Researcher: A methionine sits at the centre of this helical site, with valines and leucines nearby and polar residues around them. The target is prefoldin subunit alpha from TACK group archaea, and the binder is a nanobody, numbered sequentially along its chain.

The target sequence is: MSKTPPSEEDLQSLVVEYRVLQDMSVDLQQRVNVISAFISELQAAANTVEEVSKVGEGAEVLIPIGGASYIRAKLANQGKAVVGLGAGVAIEKELSEAKKHLEDRIGELQQALASVQRQLMNVAARMAQIEPKIREALEARRTA

The starting nanobody is: EVQLVESGGGLVQAGGSLRLSCVASGIDISGNIMAWYRQPPGNERDWVATIIVSSRFYADSVKGRFTVSRDNAKNTLYLQMNSLEPEDTATYYCWDYSNAIWGQGTLVTVSS

Here is the predicted structure of the unmutated complex.
Amino acid sequence: MSKTPPSEEDLQSLVVEYRVLQDMSVDLQQRVNVISAFISELQAAANTVEEVSKVGEGAEVLIPIGGASYIRAKLANQGKAVVGLGAGVAIEKELSEAKKHLEDRIGELQQALASVQRQLMNVAARMAQIEPKIREALEARRTA
Amino acid sequence: EVQLVESGGGLVQAGGSLRLSCVASGIDISGNIMAWYRQPPGNERDWVATIIVSSRFYADSVKGRFTVSRDNAKNTLYLQMNSLEPEDTATYYCWDYSNAIWGQGTLVTVSS
């Protein structure tokens, strides 16, 4: 295959692209970490809502008072949960609606996570595609 | 089906301007990292510009002359090309890093 060797300007363009891709990769990895942590938080919340709905209102719990001793208390569960909407705003919802809200949010975040992971993979693939071109061009200039 | 369709290419005199469009269908590109590449005749595709949310990056050869942007309401990526030179002659492609798809390309010919 016969190709014109890259000019100094072409090499500089590849180097600039590579540095941008490196910065993109770092940002995308940070986004993966943030989204994953939020999914884990919401999954824990959904599990708690599920467990609360199983025990129902008035379920007895034991509160430790020290000395291997407890007092009985009842869970004040009116079948509702207070759900945050963002920006310091929250509303009260039925437990089933709260669970569905959390599950819907998890689904949205899972789609966003998949999108970020695909972008990270495609950024890495582009970096792998151009890194040998940069290396070869640098070697050619050194031996010229 | 997911498609990227470029348009706006054509024949233009050196020093002229063109605006390329890349319309996305089947996906929402507003959150995706998008790029423009170009393929001069007989050569490989070269990077031109990348847009990341609000940040924009350019190859040295087009910096100051080209501007990448997007209109989220129209699900469209743009490349404004000013002060065109014969060396800008190429088929221009848009690229979506999220879906790993290319558009079909639009030919830009800059005559001296």
């Amino acid at each position: 295959m016969s190709k014109t060797p890259p000019s100094e300007e072409d090499l500089q363009s590849l180097v600039v692209e590579y540095r941008v891709l490196q910065d993109m990769s770092v940002d995308l990895q940070q986004r993966v970490n943030v989204i994953s942590a939020f999914i884990s938080e919401l999954q824990a919340a959904a599990n708690t809502v599920e467990e609360v709905s199983k025990v129902g209102e008035g379920a007895e719990v034991l509160i430790p008072i020290g000395g291997a001793s407890y007092i009985r208390a009842k869970l004040a569960n009116q079948g509702k949960a207070v759900v945050g909407l963002g920006a310091g705003v929250a509303i009260e919802k039925e437990l089933s609606e709260a669970k569905k809200h959390l599950e819907d949010r998890i689904g949205e975040l899972q789609q966003a996570l998949a999108s970020v992971q695909r972008q990270l993979m495609n950024v890495a693939a582009r970096m792998a595609q151009i890194e040998p071109k940069i290396r070869e061009a640098l070697e050619a200039r050194r031996t010229a | 089906e997911v498609q990227l369709v470029e348009s706006g290419g054509g024949l233009v005199q050196a020093g002229g301007s063109l605006r390329l469009s890349c319309v996305a269908s089947g996906i929402d590109i507003s959150g995706n990292i998008m790029a423009w590449y170009r393929q001069p005749p007989g050569n490989e595709r070269d990077w031109v510009a990348t847009i990341i949310v609000s940040s924009r990056f350019y190859a040295d050869s087009v910096k100051g002359r080209f501007t990448v942007s997007r209109d989220n309401a129209k699900n469209t990526l743009y490349l404004q090309m000013n002060s065109l030179e014969p060396e800008d002659t190429a088929t221009y492609y848009c690229w979506d890093y999220s879906n790993a798809i290319w558009g079909q390309g639009t030919l830009v010919t800059v005559s001296s």

Modeller: Nothing here is measured in a lab: structures and outcomes alike are computed. Each step is compared with the incumbent, the best design so far.

Researcher: The binder's Tyr97, in CDR3, lies against the target's Leu21, Met24, Asn122 and Val123, with a backbone hydrogen bond to Asn122. Does Y97P enhance binding?

Modeller: No, predicted binding falls sharply, and the nanobody has no reliable placement. Proline removes the ring and constrains the backbone, and either could matter.

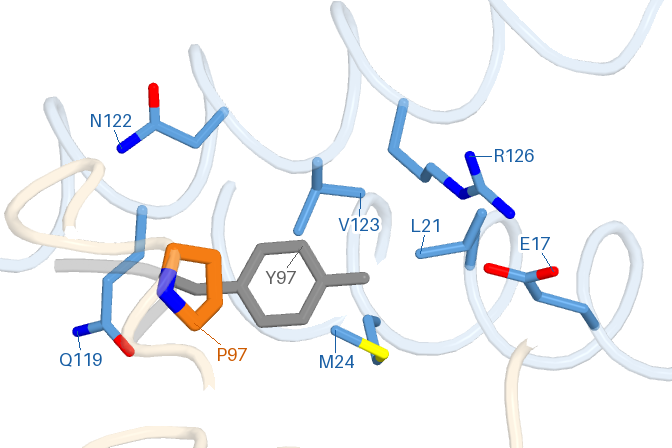
Y97P overlaid on the earlier pose near the target's Leu21, Met24 and Asn122, with the old side chain gray, the new one orange and target residues blue. These views use one predicted model apiece and draw its polar contacts as dashes; some don't hold up in repeat predictions, and the text doesn't count them.

Researcher: The binder's Asn32, in CDR1, only grazes the target's Gln119. Is N32Q a stronger binder than the incumbent?

Modeller: No, it is predicted to be equivalent. Gln32 brushes the target's Ser115 and Gln119, and the binder's Asp60 gains a hydrogen bond to Gln12. A similar amide at the rim probably changes little. The starting design stays.

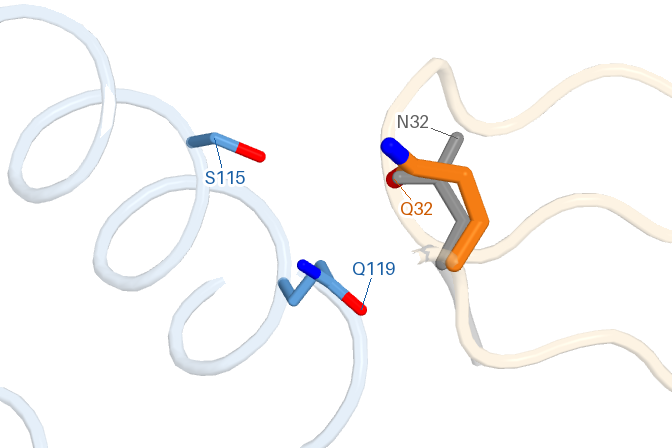
N32Q beside the target's Ser115 and Gln119.

Researcher: How would Y58S/Y97E/S98R change the interaction? Besides Tyr97, it replaces Tyr58, in CDR2, which skims the target's Val16, and Ser98, in CDR3, which rests on the target's Gln119.

Modeller: It would weaken predicted binding greatly, leaving no dependable pose. Glutamate seems ill suited to the hydrophobic surface under Tyr97, but the swaps can't be separated.

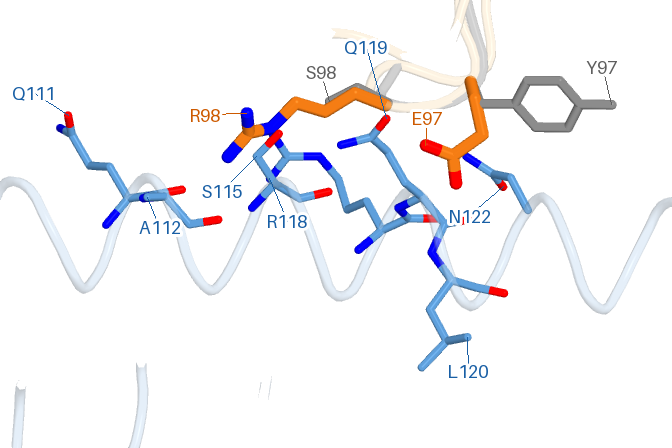
Y97E and S98R overlaid on the earlier pose, near the target's Arg118, Gln119 and Asn122.

Researcher: What's the verdict on Y97Q alone, an uncharged swap for the ring against the target's Leu21, Met24 and Val123?

Modeller: Unfavorable: much weaker predicted binding, with the placement uncertain. Glutamine allows an ordinary backbone, so the missing ring is the likely cause.

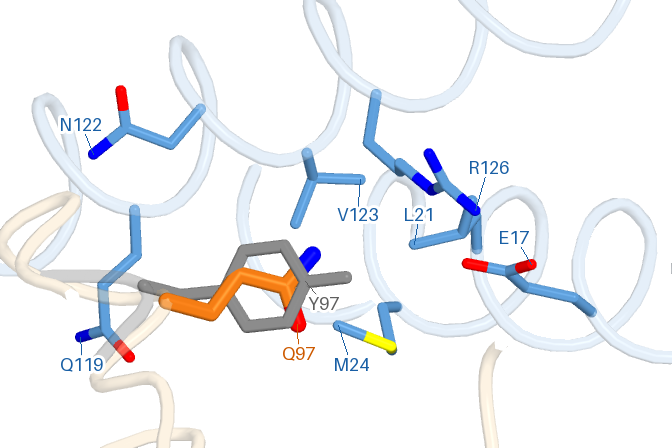
Y97Q overlaid on the earlier pose, near the target's Leu21, Met24 and Val123.

Researcher: The binder's Ile33, in CDR1, contacts the target's Met24 and Leu28, and its backbone bonds to Gln119. Does I33Y enhance binding?

Modeller: Yes, it enhances predicted binding. Tyr33 keeps those contacts and adds a hydrogen bond to the target's Asp27, while the binder's Thr50 now settles against Met24. Tyrosine seems to suit this boundary, covering hydrophobic residues with its ring and reaching a carboxylate with its hydroxyl. I33Y becomes the incumbent.

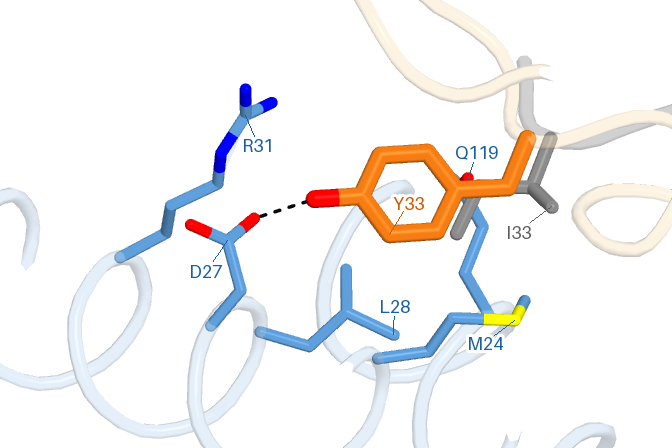
I33Y among the target's Met24, Asp27, Leu28 and Arg31.

Researcher: In this incumbent, Tyr97 touches the target's Gln119 as well as its earlier partners. Is Y97I a stronger binder?

Modeller: No, it is predicted to be far weaker and finds no convincing pose. Hydrophobicity alone appears insufficient, perhaps because a short, branched side chain cannot span both target helices.

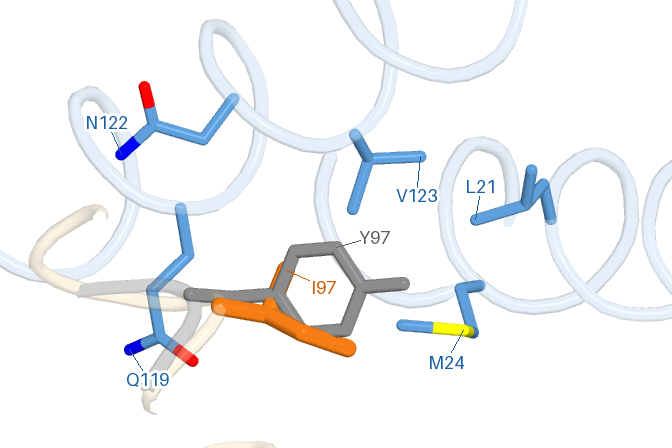
Y97I overlaid on the earlier pose, near the target's Leu21, Met24 and Val123.

Researcher: How would F57G/S98A/A100G change things? Phe57, in CDR2, covers the target's Val20. Ser98 now hydrogen bonds to the target's Ser115, bonds through its backbone to Arg118 and rests on Gln119. Ala100, in CDR3, grazes the target's Asn122.

Modeller: It would weaken the modelled interaction severely, with no trustworthy placement. Stripping the ring from Val20 is a plausible cause, though the glycines may also loosen the loops.

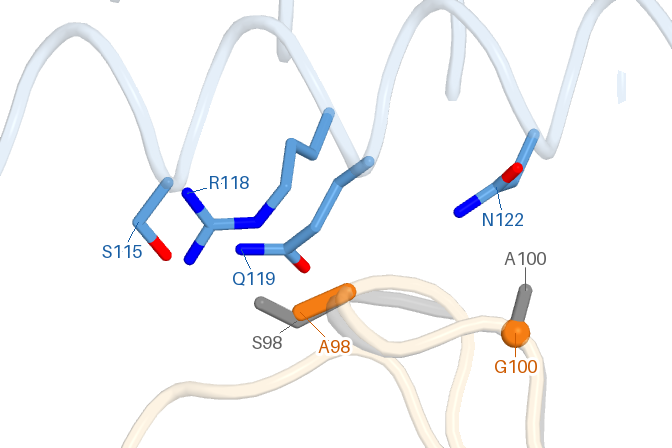
S98A and A100G overlaid on the earlier pose, near the target's Ser115, Arg118 and Asn122.

Researcher: What's the verdict on Y97S/S98D/N99D? It replaces Tyr97 over the target's Leu21 and Met24, Ser98 beside Ser115, and Asn99, which lightly meets Asn122.

Modeller: Unfavorable: weaker predicted binding, although a pose survives. Ser97 hydrogen bonds to the target's Gln119 and keeps the backbone bond to Asn122, but loses Leu21, Met24 and Val123. Asp98 bonds to the target's Ser115 and Asn122 and forms a salt bridge with Arg118. Asp99 stays peripheral, and Ala100 moves against Asn122. The polar contacts may partly offset the lost ring.

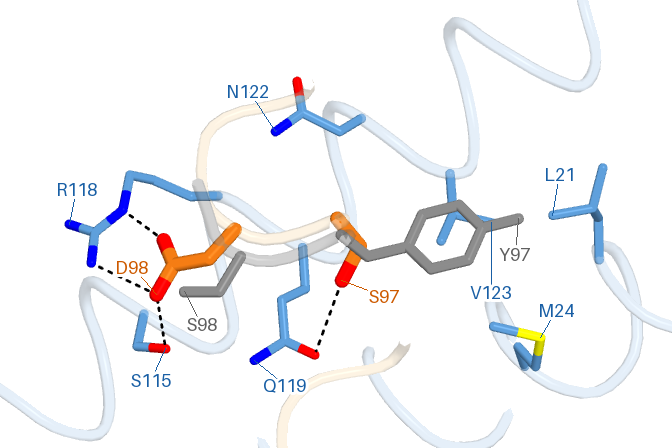
Y97S and S98D with the target's Ser115, Arg118, Gln119 and Asn122.

Researcher: The binder's Tyr33 covers the target's Met24 and Leu28 and hydrogen bonds to Asp27. Does Y33F enhance binding?

Modeller: No, it reduces predicted binding. Phe33 retains the hydrophobic contacts and the backbone bond to the target's Gln119, but loses the bond to Asp27. Only the hydroxyl differs, so that bond probably contributes to tyrosine's advantage. Tyr33 stays.

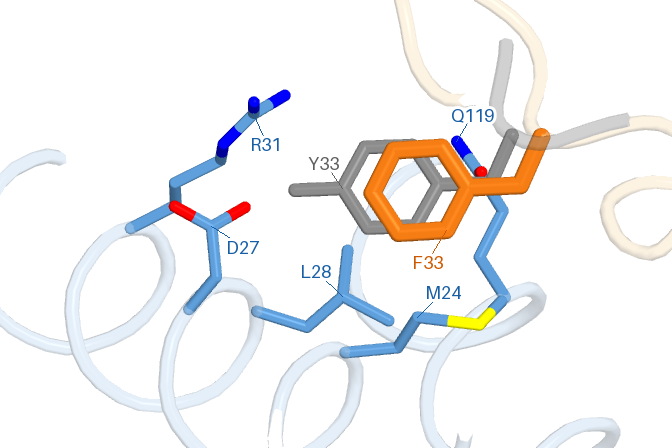
Y33F near the target's Met24, Asp27 and Leu28.

Researcher: Is N32Y/T50D/V53Y stronger than the incumbent? Asn32 brushes the target's Ser115 and Gln119. In CDR2, Thr50 sits against the target's Val20 and Met24, and Val53 skims Arg31.

Modeller: No, far weaker in the prediction, which settles on no clear pose. Burying aspartate against Val20 and Met24 should be costly, but the bulky tyrosines could also contribute.

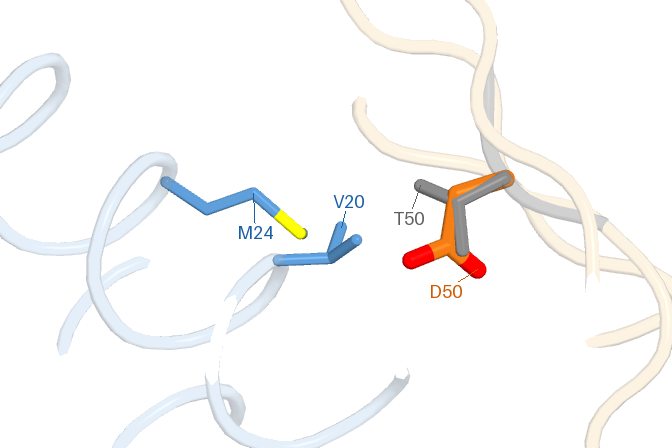
T50D overlaid on the earlier pose, beside the target's Val20 and Met24.

Researcher: How would N32D/T50Q/Y97Q change the interaction? Asn32 is at the rim, while Thr50 and Tyr97 both touch the target's Met24.

Modeller: It would weaken predicted binding drastically, and the docking becomes unreliable. Y97Q alone does as much to the starting design, so this says little about the other swaps.

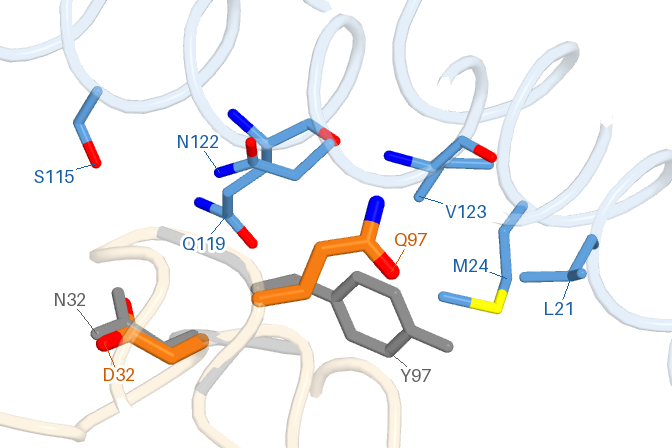
Y97Q and N32D overlaid on the earlier pose, near the target's Met24, Ser115 and Gln119.

Researcher: What's the verdict on Y97V, where the ring meets the target's Leu21, Met24 and Val123?

Modeller: Unfavorable: a large predicted loss, with no well-defined complex. Valine is shorter than isoleucine and presumably leaves the same surface uncovered.

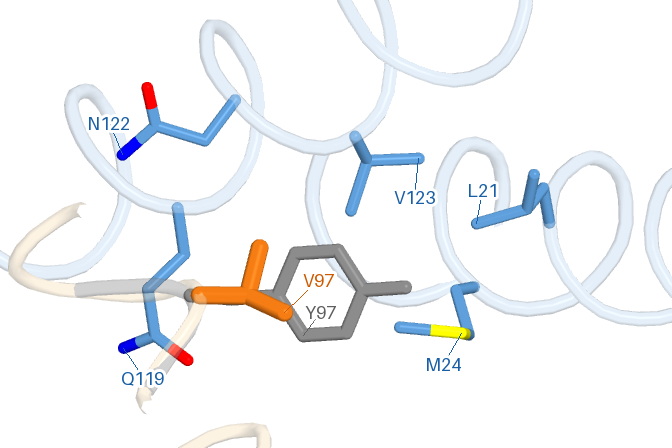
Y97V overlaid on the earlier pose, near the target's Leu21, Met24 and Val123.

Researcher: Does N32K/Y33H/S98L enhance binding? Asn32 and Ser98 lie by the target's Ser115 and Gln119, and Tyr33 reaches Met24, Asp27 and Leu28.

Modeller: No, expected binding drops steeply and the pose is unresolved. Histidine is smaller and more polar than tyrosine, and leucine may crowd a polar spot, but no swap is isolated.

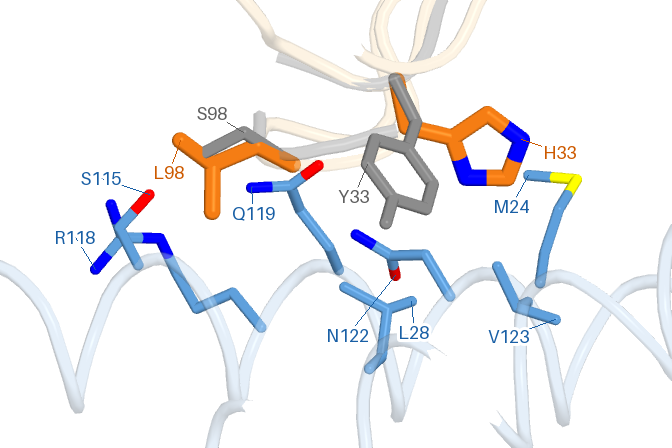
Y33H and S98L overlaid on the earlier pose, near the target's Met24, Leu28 and Ser115.

Researcher: The binder's Phe57 covers the target's Val20. Is F57M a stronger binder?

Modeller: No, it is predicted to be weaker. Met57 still touches Val20, so the contacts alone don't explain the loss. A flat, rigid ring may cover the valine better than a flexible chain does.

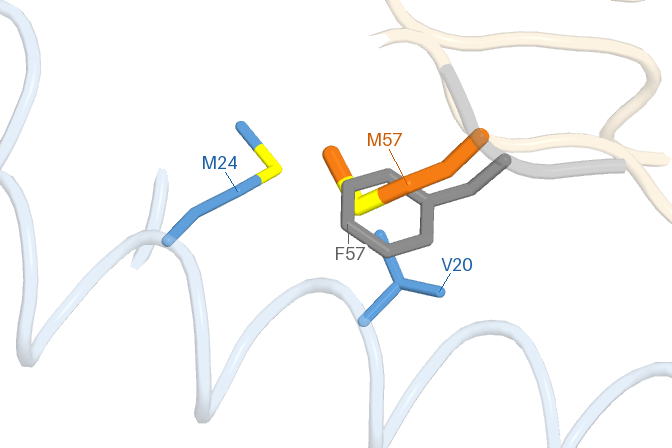
F57M beside the target's Val20 and Met24.

Researcher: How would Y97Q by itself change this incumbent, with Tyr33 present and Tyr97 against the target's Leu21, Met24 and Val123?

Modeller: It would greatly weaken predicted binding, again without a credible pose. The tyrosine at 33 apparently cannot stand in for the one at 97.

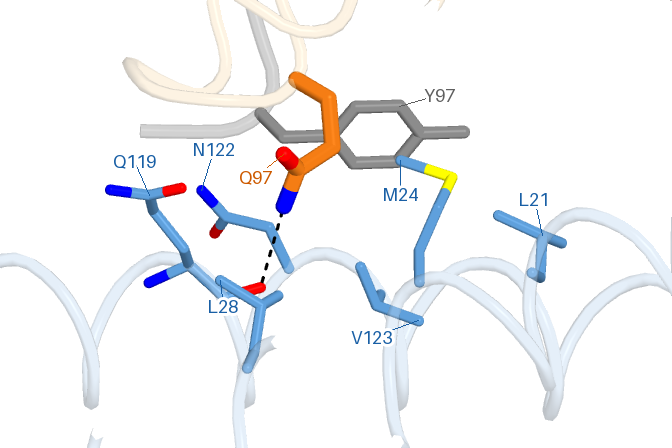
Y97Q overlaid with the target's Leu21, Met24, Gln119 and Val123.

Researcher: What's the verdict on I52L/R56T/S98A? In CDR2, Ile52 touches the target's Met24 and Arg56 has no lasting contact. Ser98 engages the target's Ser115, Arg118 and Gln119.

Modeller: Favorable: stronger predicted binding, and all three swaps join the incumbent. Leu52 still touches Met24, and Thr56 makes no steady contact. Ala98 gives up the bond to Ser115 but keeps Gln119 and the backbone bond to Arg118. These contacts don't explain the gain, and no single swap can take credit. The serine hydroxyl does seem dispensable here.

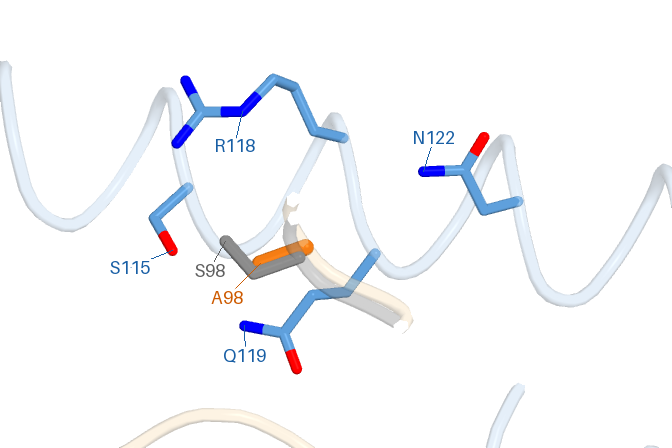
S98A near the target's Ser115, Arg118 and Gln119.

Researcher: Does V53D/N99D/A100G enhance binding? Val53 grazes the target's Arg31, Asn99 its Arg118 and Asn122, and Ala100 its Asn122.

Modeller: No, predicted binding is essentially unaltered, so the incumbent stays. All three positions remain marginal, and neither aspartate forms a salt bridge with the nearby arginine. The binder's Asn32 gains a hydrogen bond to the target's Gln119, while Leu52 loses Met24. With S98A and A100G each tolerated in other company, F57G looks the likeliest cause of the loss in F57G/S98A/A100G.

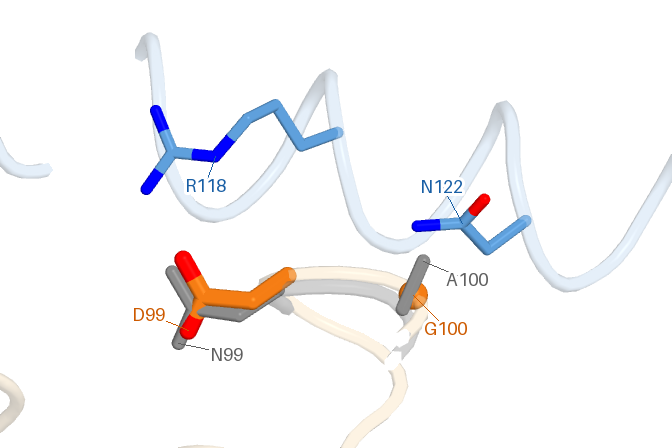
N99D and A100G beside the target's Arg118 and Asn122.

Researcher: Tyr97 still spans the target's Leu21, Met24, Gln119, Asn122 and Val123. Is Y97R stronger than the incumbent?

Modeller: No, it is predicted to be much weaker, with no secure placement. Arginine has the reach, but probably brings unwelcome charge to a surface suited to an aromatic ring.

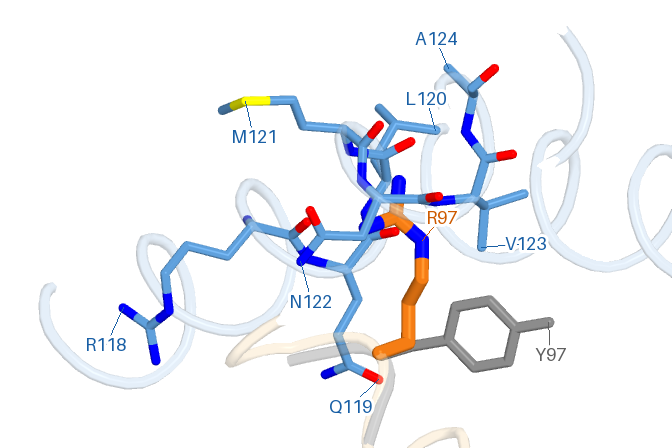
Y97R overlaid on the earlier pose, near the target's Gln119, Asn122 and Val123.

Researcher: Which design comes out best overall?

Modeller: The one carrying I33Y/I52L/R56T/S98A. It is predicted to bind far better than the start, though its modelled interface is only moderately confident.

Its sequence is: EVQLVESGGGLVQAGGSLRLSCVASGIDISGNYMAWYRQPPGNERDWVATILVSSTFYADSVKGRFTVSRDNAKNTLYLQMNSLEPEDTATYYCWDYANAIWGQGTLVTVSS

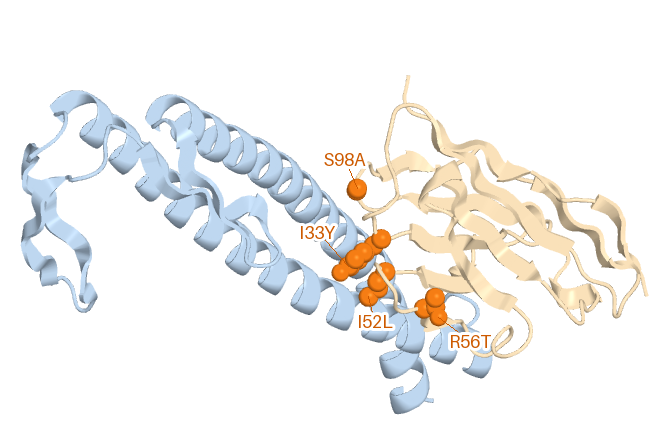
The final complex, with the target pale blue, the binder pale orange and the side chains that differ from the start as orange spheres.

Researcher: What does this target want from a binder?

Modeller: The predictions favor covering the hydrophobic strip around the target's Met24 with rings. Binder position 97 wants tyrosine across Leu21, Met24 and Val123. Every replacement tried does worse, although no other aromatic is tested. Position 33 favors tyrosine too, with its ring on Met24 and Leu28 and its hydroxyl reaching Asp27, and in the final model Arg31 is a hydrogen-bond partner as well. Position 57 prefers phenylalanine to methionine over Val20. The binder's Thr50 and Leu52 fill in around Met24, and a small alanine serves at 98, where the backbone bonds to the target's Arg118.

The framework also takes part, though no swap tests it. The binder's Trp47 covers the target's Val16, Glu17 and Val20, Tyr37 hydrogen bonds to Glu17 and Arg126, Glu44 pairs with Lys133, and Asp60 bonds to Gln12.

The predictions argue against removing the rings at 57 and 97, dropping the hydroxyl at 33 and, more tentatively, placing charge against the hydrophobic strip. Polar swaps at binder positions 32, 53 and 99 bring no predicted gain, so they favor keeping the aromatic core intact over adding contacts at the rim.